Student: The target is a rubrerythrin diiron-binding domain-containing protein from Eubacteriales: MDNKKGLVITNRDRVLRAWQNSTELVRDYQAYAHEIDDKELASLFAQYAEDEAFHASKLLELLL

The starting binder is a nanobody: QLQLVESGGGLVQAGGSMRLSCAASGTFIILYMGWHRQAPGKQRELVAKILAGSITYDDSVKGRFTISRDNTKNTVYLQMNSLKVEDTAVYYCAAIPATIGLEFYWGQGTQVTVSS

A model of the two together, with the target as the first chain:
């Protein structure tokens, strides 16, 4: 086992980072869907928020 | 700030049924919603959860309890049938929102007491 404390990027670190990025996208897309007056574009971001929430949920499952 | 409001607890005879409800306030998308319970002198334990489109139950409640979620109201339910004295506990609603923090948010808990 080549684990030097504080110096190794683990698979859990990669999953955690991906989860953080996904959750930020969820919030951004949801905000865009509420802010944008163009109904088609707002609907696209609402759908993207739901898609990204599913990705975030799968990543969260690995972190629990 | 995410807040969870539970309702539905109380006293029920063994063999009876009870339904718990939990509403999440705020504008957050919620990734994890579930129920945990804590009996006197014991650690808080998972009862049932919904995550990533899948439902998980503790073995002790399978076939007796049903979790469901109404996404339009950000509300989760726990239908408890065939209740046993050992189901007596404080039941807590739990959620993890889509935020940077990996953190459970908890309700205040509702007492469920099953008498024989």

Where do they meet?

Tutor: On the target's helices. Binder CDR1 lies against target Trp19, Val26, Gln30 and Ala53, CDR2 against Ser57, Lys58 and Glu61, and CDR3 against Thr23 and the hydrophobic Trp19, Leu60, Leu63 and Leu64. Numbering runs sequentially along each chain, and all substitutions are in the binder. Every structure and binding effect here is computed rather than measured.

Student: Should L51T+A98Y go into affinity maturation?

Tutor: No; predicted binding is far worse. Binder Leu51 originally rests on target Ser57, Leu60 and Glu61, and binder Ala98 on target Thr23 and Val26. The candidate cannot be placed reliably. Tyrosine may crowd the helix, or threonine offer too little hydrophobic surface.

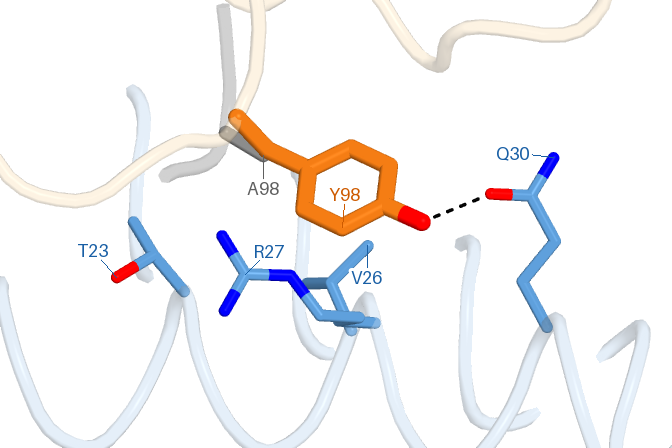
A98Y is shown with the old side chain gray, the new one orange, and target Thr23, Val26, Arg27 and Gln30 blue. In every panel, a dashed line is a polar contact in that particular model; the text follows the consensus of the predictions, so the two can differ.

Student: True or false: L51V+I100G changes binding very little.

Tutor: False; predicted binding improves, making this the current lead. Binder Val51 keeps target Ser57 and Glu61 but leaves Leu60. Binder Ile100 leans on target Glu24, whereas Gly100 hydrogen-bonds through its backbone to target Trp19 and Thr23. Binder Leu31 gains a backbone bond to target Ser57, and binder Thr99 switches its own from target Thr23 to Arg27. Glycine may let CDR3 settle closer, but neither substitution is tested alone.

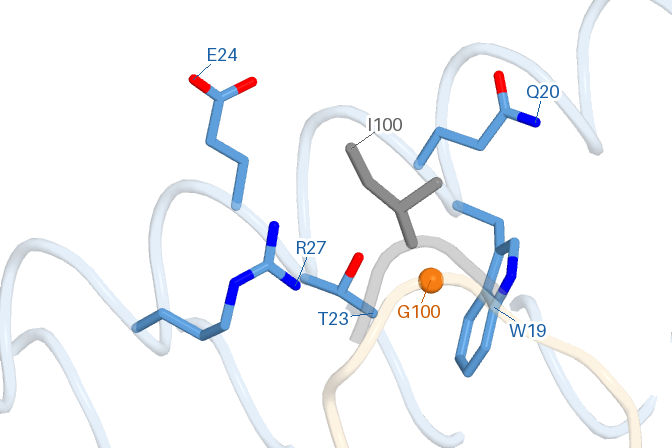
I100G is shown with target Trp19, Thr23 and Glu24.

Student: I'm tempted to drop F28L. Would I miss a better binder?

Tutor: Yes; it is predicted to bind better and joins the current lead. In CDR1, Phe28 has no lasting target contact, while Leu28 grazes target Gln30. That touch explains little; perhaps the smaller side chain suits the loop.

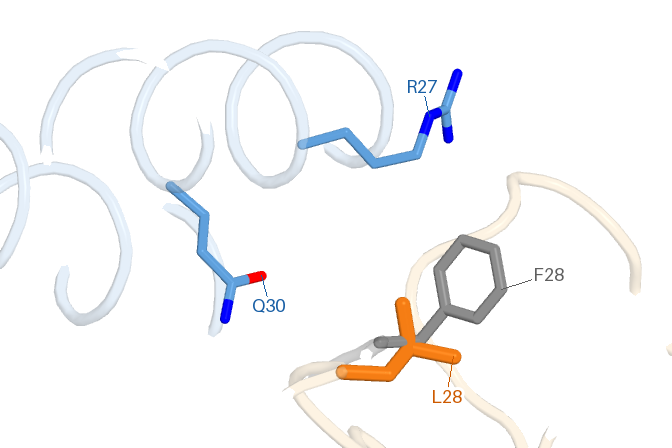
F28L appears beside target Arg27 and Gln30.

Student: Does the binder attach better after T99I?

Tutor: No, less well in the model. Binder Thr99's backbone bond to target Arg27 gives way to faint contact with Thr23 and Arg27. A larger, nonpolar side chain may shift that backbone.

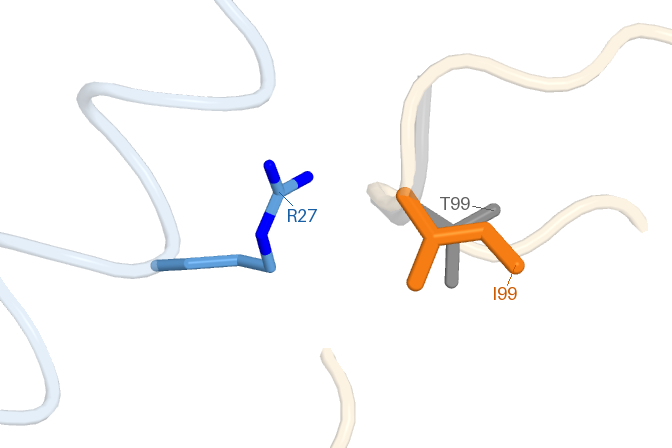
T99I appears beside target Arg27.

Student: Should P97A+G100P go forward?

Tutor: No; predicted binding falls sharply. Binder Ala97 newly brushes target Trp19, while binder Pro100 keeps the bond to Trp19 but loses target Thr23. CDR1 also loses backbone bonds to target Gln30 and Ser57. Relocating a rigid proline may reshape CDR3, though either substitution could be responsible.

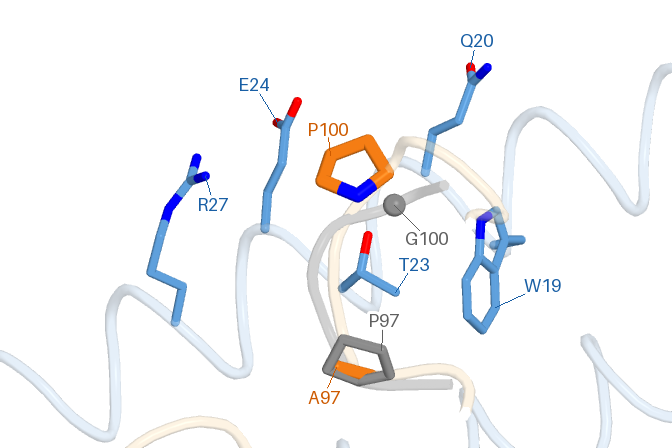
P97A+G100P is shown with target Trp19, Thr23 and Arg27.

Student: True or false: V51H+A98S binds much like the current lead.

Tutor: False; computed binding deteriorates. Binder His51 hydrogen-bonds to target Ser57's backbone and reaches Leu60, while binder Ser98 retains target Val26 and Arg27 but loses Thr23. Elsewhere, binder Tyr32 leaves target Leu64, and binder Ala52 leaves target Phe54. The lost packing may outweigh the new bond.

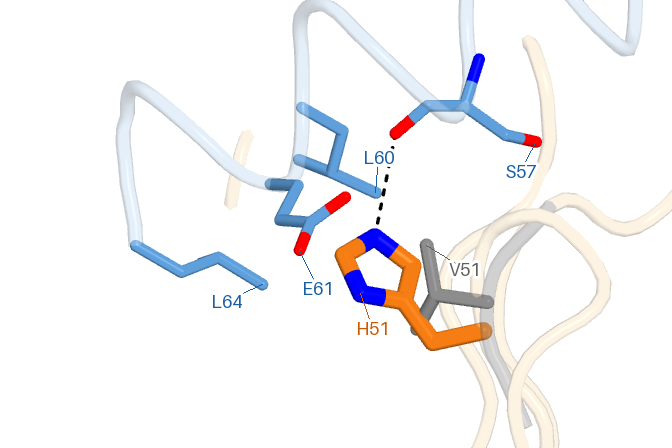
V51H is shown with target Ser57, Leu60, Glu61 and Leu64.

Student: Would dropping the single substitution V51H mean missing a better binder?

Tutor: No, drop it; predicted binding declines steeply. Histidine again bonds to target Ser57, but binder Ile29 loses target Ala49, and binder Ala52 loses target Phe54. Its rigid, polar ring may fit less easily than valine or leucine. The contacts don't explain why adding A98S softens the loss.

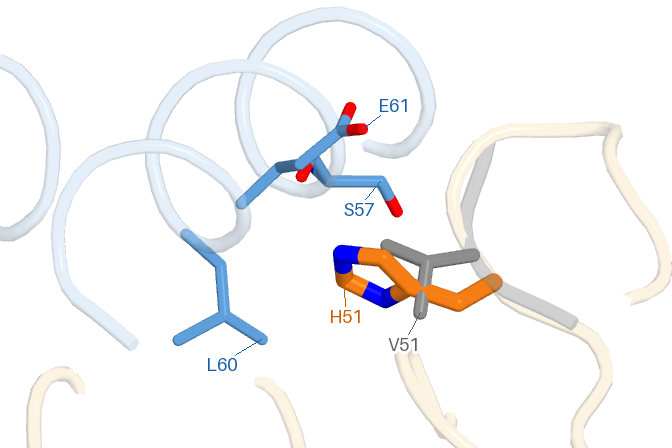
V51H appears beside target Ser57, Leu60 and Glu61.

Student: Is attachment better after G100S?

Tutor: No, it is predicted to weaken. Glycine's backbone bonds to target Trp19 and Thr23 become glancing contacts. Binder Thr99 swings back to target Thr23, and binder Leu31 loses its bond to target Ser57. Even a small side chain seems to disturb this turn.

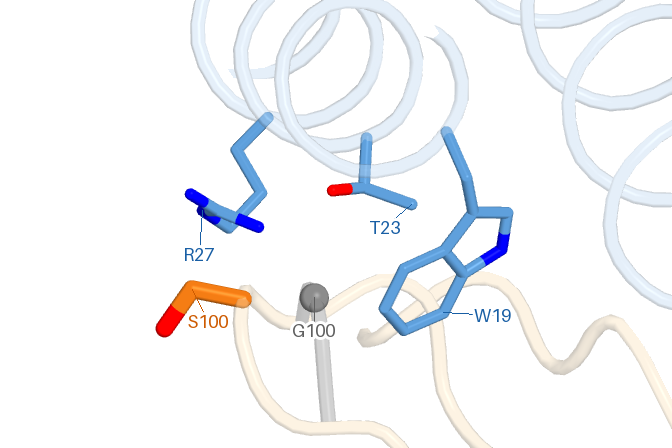
G100S is shown with target Trp19, Thr23 and Arg27.

Student: Does Y32L belong in the maturation round?

Tutor: No; it seems to undermine modelled binding. In CDR1, Tyr32 rests on target Leu64, whereas Leu32 meets target Leu60 instead. The aromatic ring's longer reach may cover this edge of the hydrophobic patch better.

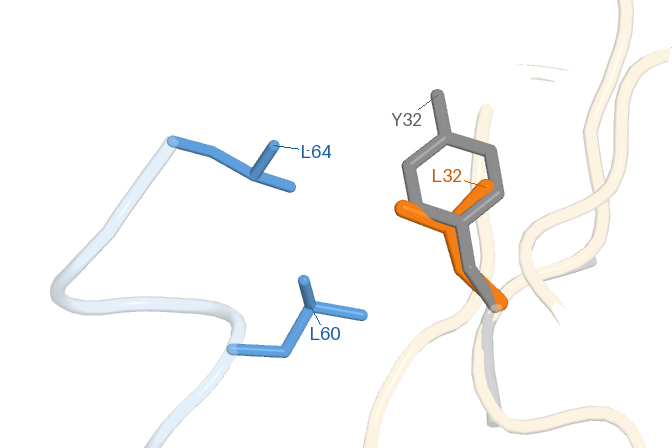
Y32L appears beside target Leu60 and Leu64.

Student: True or false: A52T makes little difference.

Tutor: False; predicted binding worsens. In CDR2, Ala52 fits against target Phe54, Ser57 and Lys58. Threonine loses Lys58, and CDR1 loses its packing against target Ala49 and its bond to Ser57. A branched side chain may wedge the surfaces apart.

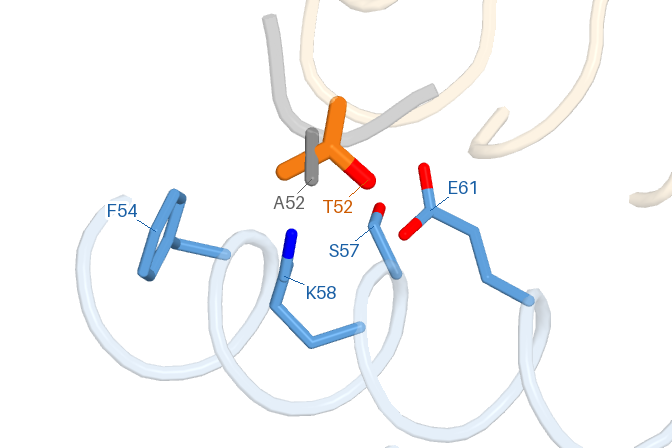
A52T is shown with target Phe54, Ser57 and Lys58.

Student: If I cut T99V from the panel, do I lose a better binder?

Tutor: No; expected binding declines. Like isoleucine, valine forfeits the backbone bond to target Arg27 and only skims Thr23 and Arg27. Valine is nearly threonine's shape, which suggests the hydroxyl matters more than size, perhaps by steadying the loop.

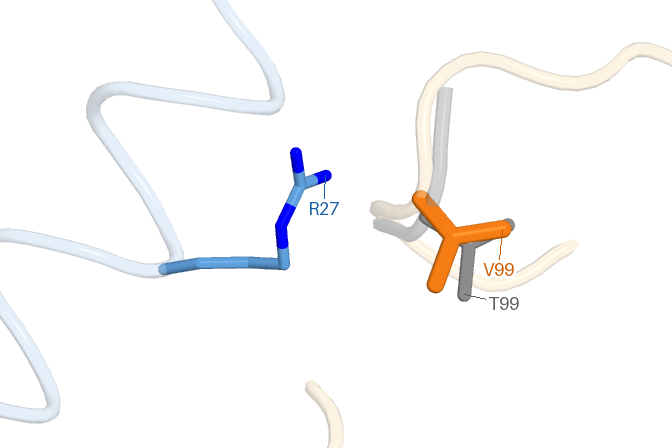
T99V appears beside target Arg27.

Student: Does L102H make the binder hold on better?

Tutor: No, the predicted hold is weaker. In CDR3, Leu102 spans target Trp19 and Leu63, while histidine keeps only Trp19. A polar ring probably suits this greasy surface less well.

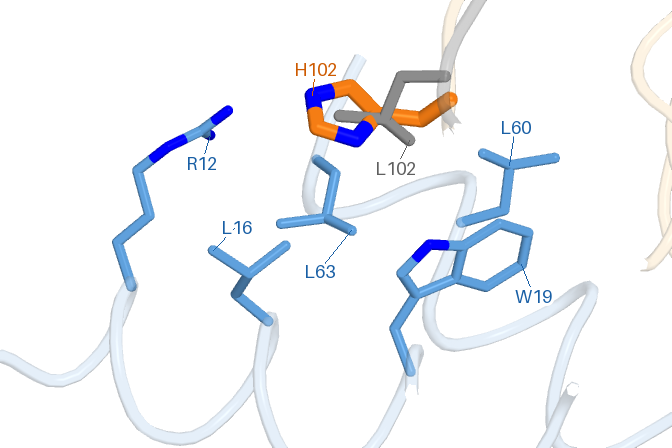
L102H is shown with target Trp19, Leu60 and Leu63.

Student: Should L28T+L31I advance?

Tutor: No; predicted binding is much poorer, with no dependable placement on the target. In the current lead, binder Leu28 only grazes target Gln30, but binder Leu31 nestles among target Trp19, Ala53 and Ala56. Isoleucine branches nearer the backbone and may spoil that fit, though L28T could contribute.

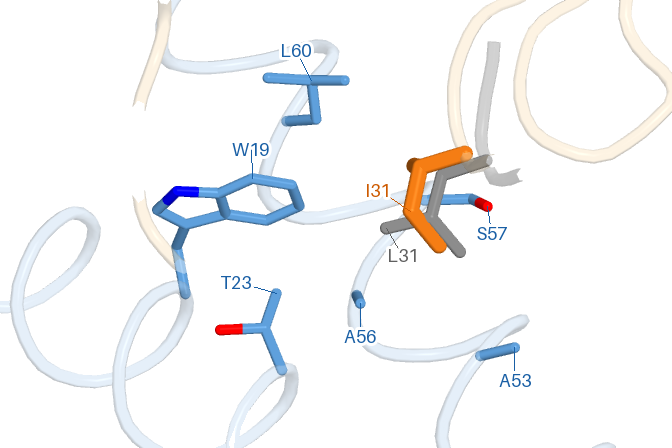
L31I is shown with target Trp19, Ala53, Ala56 and Ser57.

Student: True or false: G100Q leaves binding nearly unchanged.

Tutor: False; modelled binding deteriorates. Glutamine brushes target Trp19, Gln20 and Arg27 but lacks glycine's backbone bonds. As with serine, a polar side chain apparently cannot replace a close backbone approach.

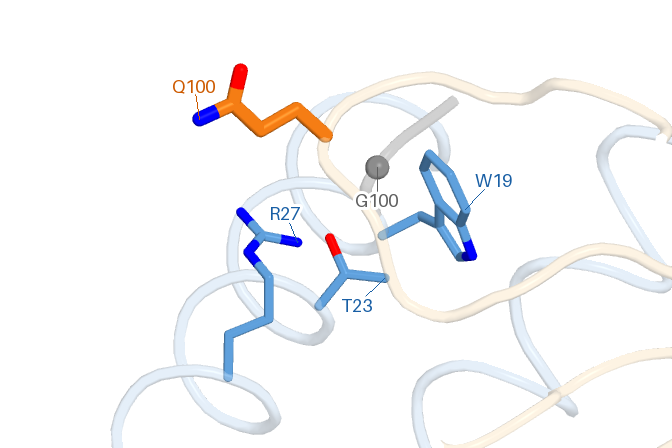
G100Q appears beside target Trp19, Thr23 and Arg27.

Student: I'm inclined to discard A52F+I96M. Would I miss an improvement?

Tutor: No; predicted binding drops. Binder Phe52 gains target Glu50 and Ala53 but loses Lys58, and binder Met96 trades target Leu64 for Trp19. Binder Leu31's bond to target Serine 57 disappears, as with A52T. Bulk at binder position 52 is a plausible cause, but it isn't isolated here.

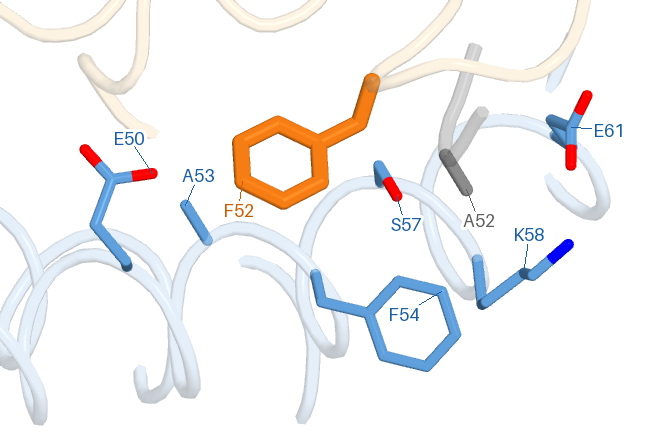
A52F is shown with target Glu50, Ala53, Phe54, Ser57 and Lys58.

Student: Does the binder attach better with L31V+A52S?

Tutor: No, less well by prediction. Binder Val31 keeps target Trp19 and meets Leu60, but loses Ala53, Ala56 and the backbone bond to Ser57. Binder Ser52 hydrogen-bonds to target Ser57 yet leaves Lys58, and binder Thr99 loses its bond to target Arg27. Valine may be too short, although serine could share the blame.

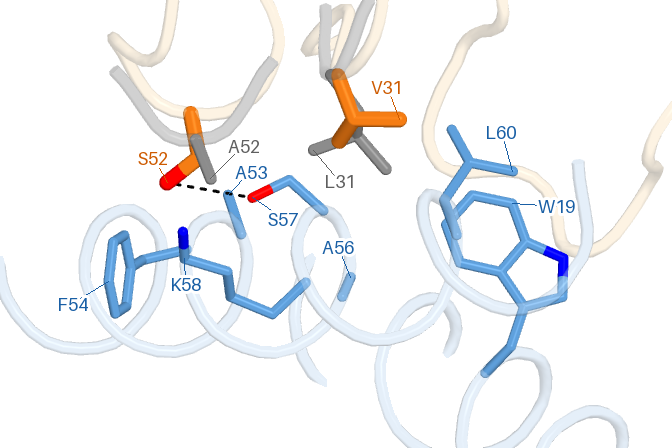
L31V+A52S is shown with target Trp19, Ala53, Phe54, Ala56 and Ser57.

Student: Should T56S go into affinity maturation?

Tutor: It's optional; predicted binding seems unaffected, so the current lead stays. Neither threonine nor serine at this CDR2 position makes lasting contact with the target.

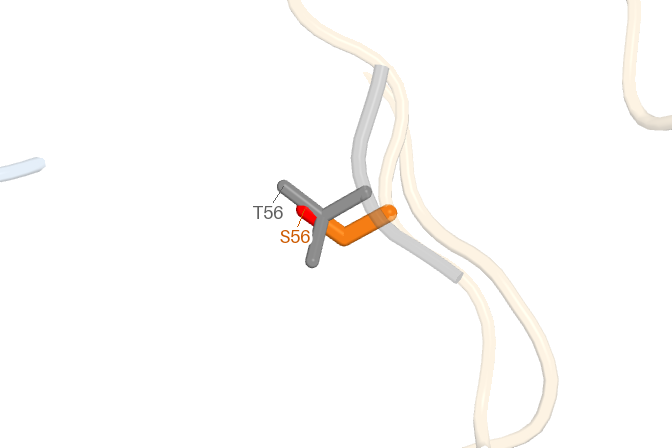
T56S is shown with no target residue near enough to draw.

Student: True or false: G101R hardly changes binding.

Tutor: False; predicted binding improves, and it joins the current lead. In CDR3, Arg101 only brushes target Trp19, as glycine does. Binder Leu31 regains target Leu60, while binder Ile96 loses target Leu64 and binder Gly100 loses its bond to target Trp19. These mixed changes don't clearly explain the gain.

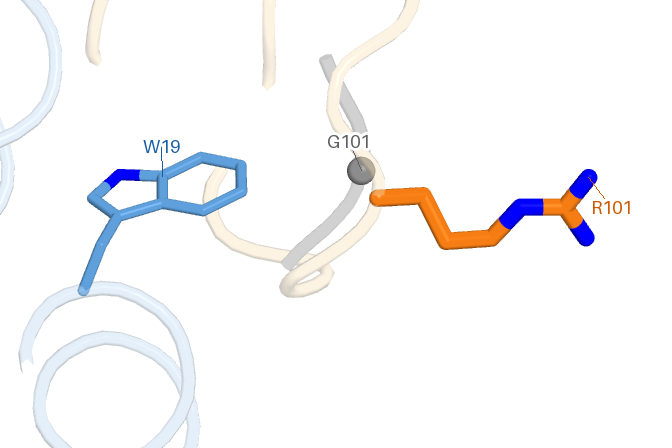
G101R appears beside target Trp19.

Student: Which design is best overall?

Tutor: The one carrying F28L+L51V+I100G+G101R, predicted to bind far better than the start, with a confidently modelled interface: QLQLVESGGGLVQAGGSMRLSCAASGTLIILYMGWHRQAPGKQRELVAKIVAGSITYDDSVKGRFTISRDNTKNTVYLQMNSLKVEDTAVYYCAAIPATGRLEFYWGQGTQVTVSS

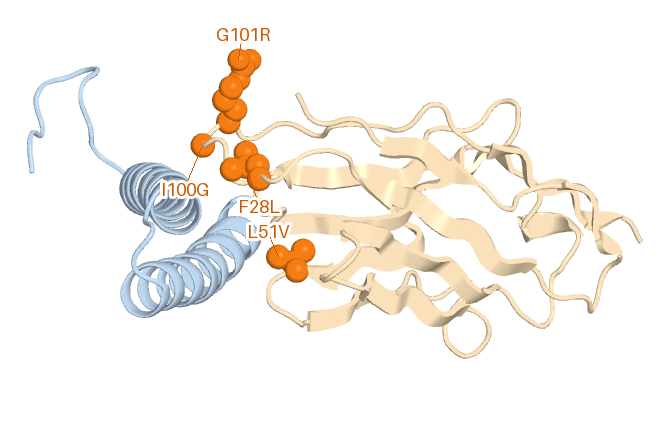
The final complex shows the target pale blue and the binder pale orange, with side chains that differ from the start as orange spheres.

Student: So what does this target want from a binder?

Tutor: The predictions favor hydrophobic cover for target Trp19, Leu60, Leu63 and Leu64, supplied by binder Leu31, Tyr32, Ile96 and Leu102, with binder Ile29 against target Val26 and Ala53. They favor compact binder side chains against the helices: Val51, Ala52 and probably Ala98. They also favor backbone hydrogen bonds, from binder Thr27, Leu31, Thr99 and Gly100 to target Gln30, Ser57, Arg27 and Thr23 respectively. Binder Leu28 and Arg101 help for less obvious reasons.

In the binder, they argue against histidine at 51 or 102, leucine at 32, extra bulk at 52, purely hydrophobic replacements for Thr99, and giving up glycine at 100. Here, a new contact seems worth little if it displaces the close fit around it.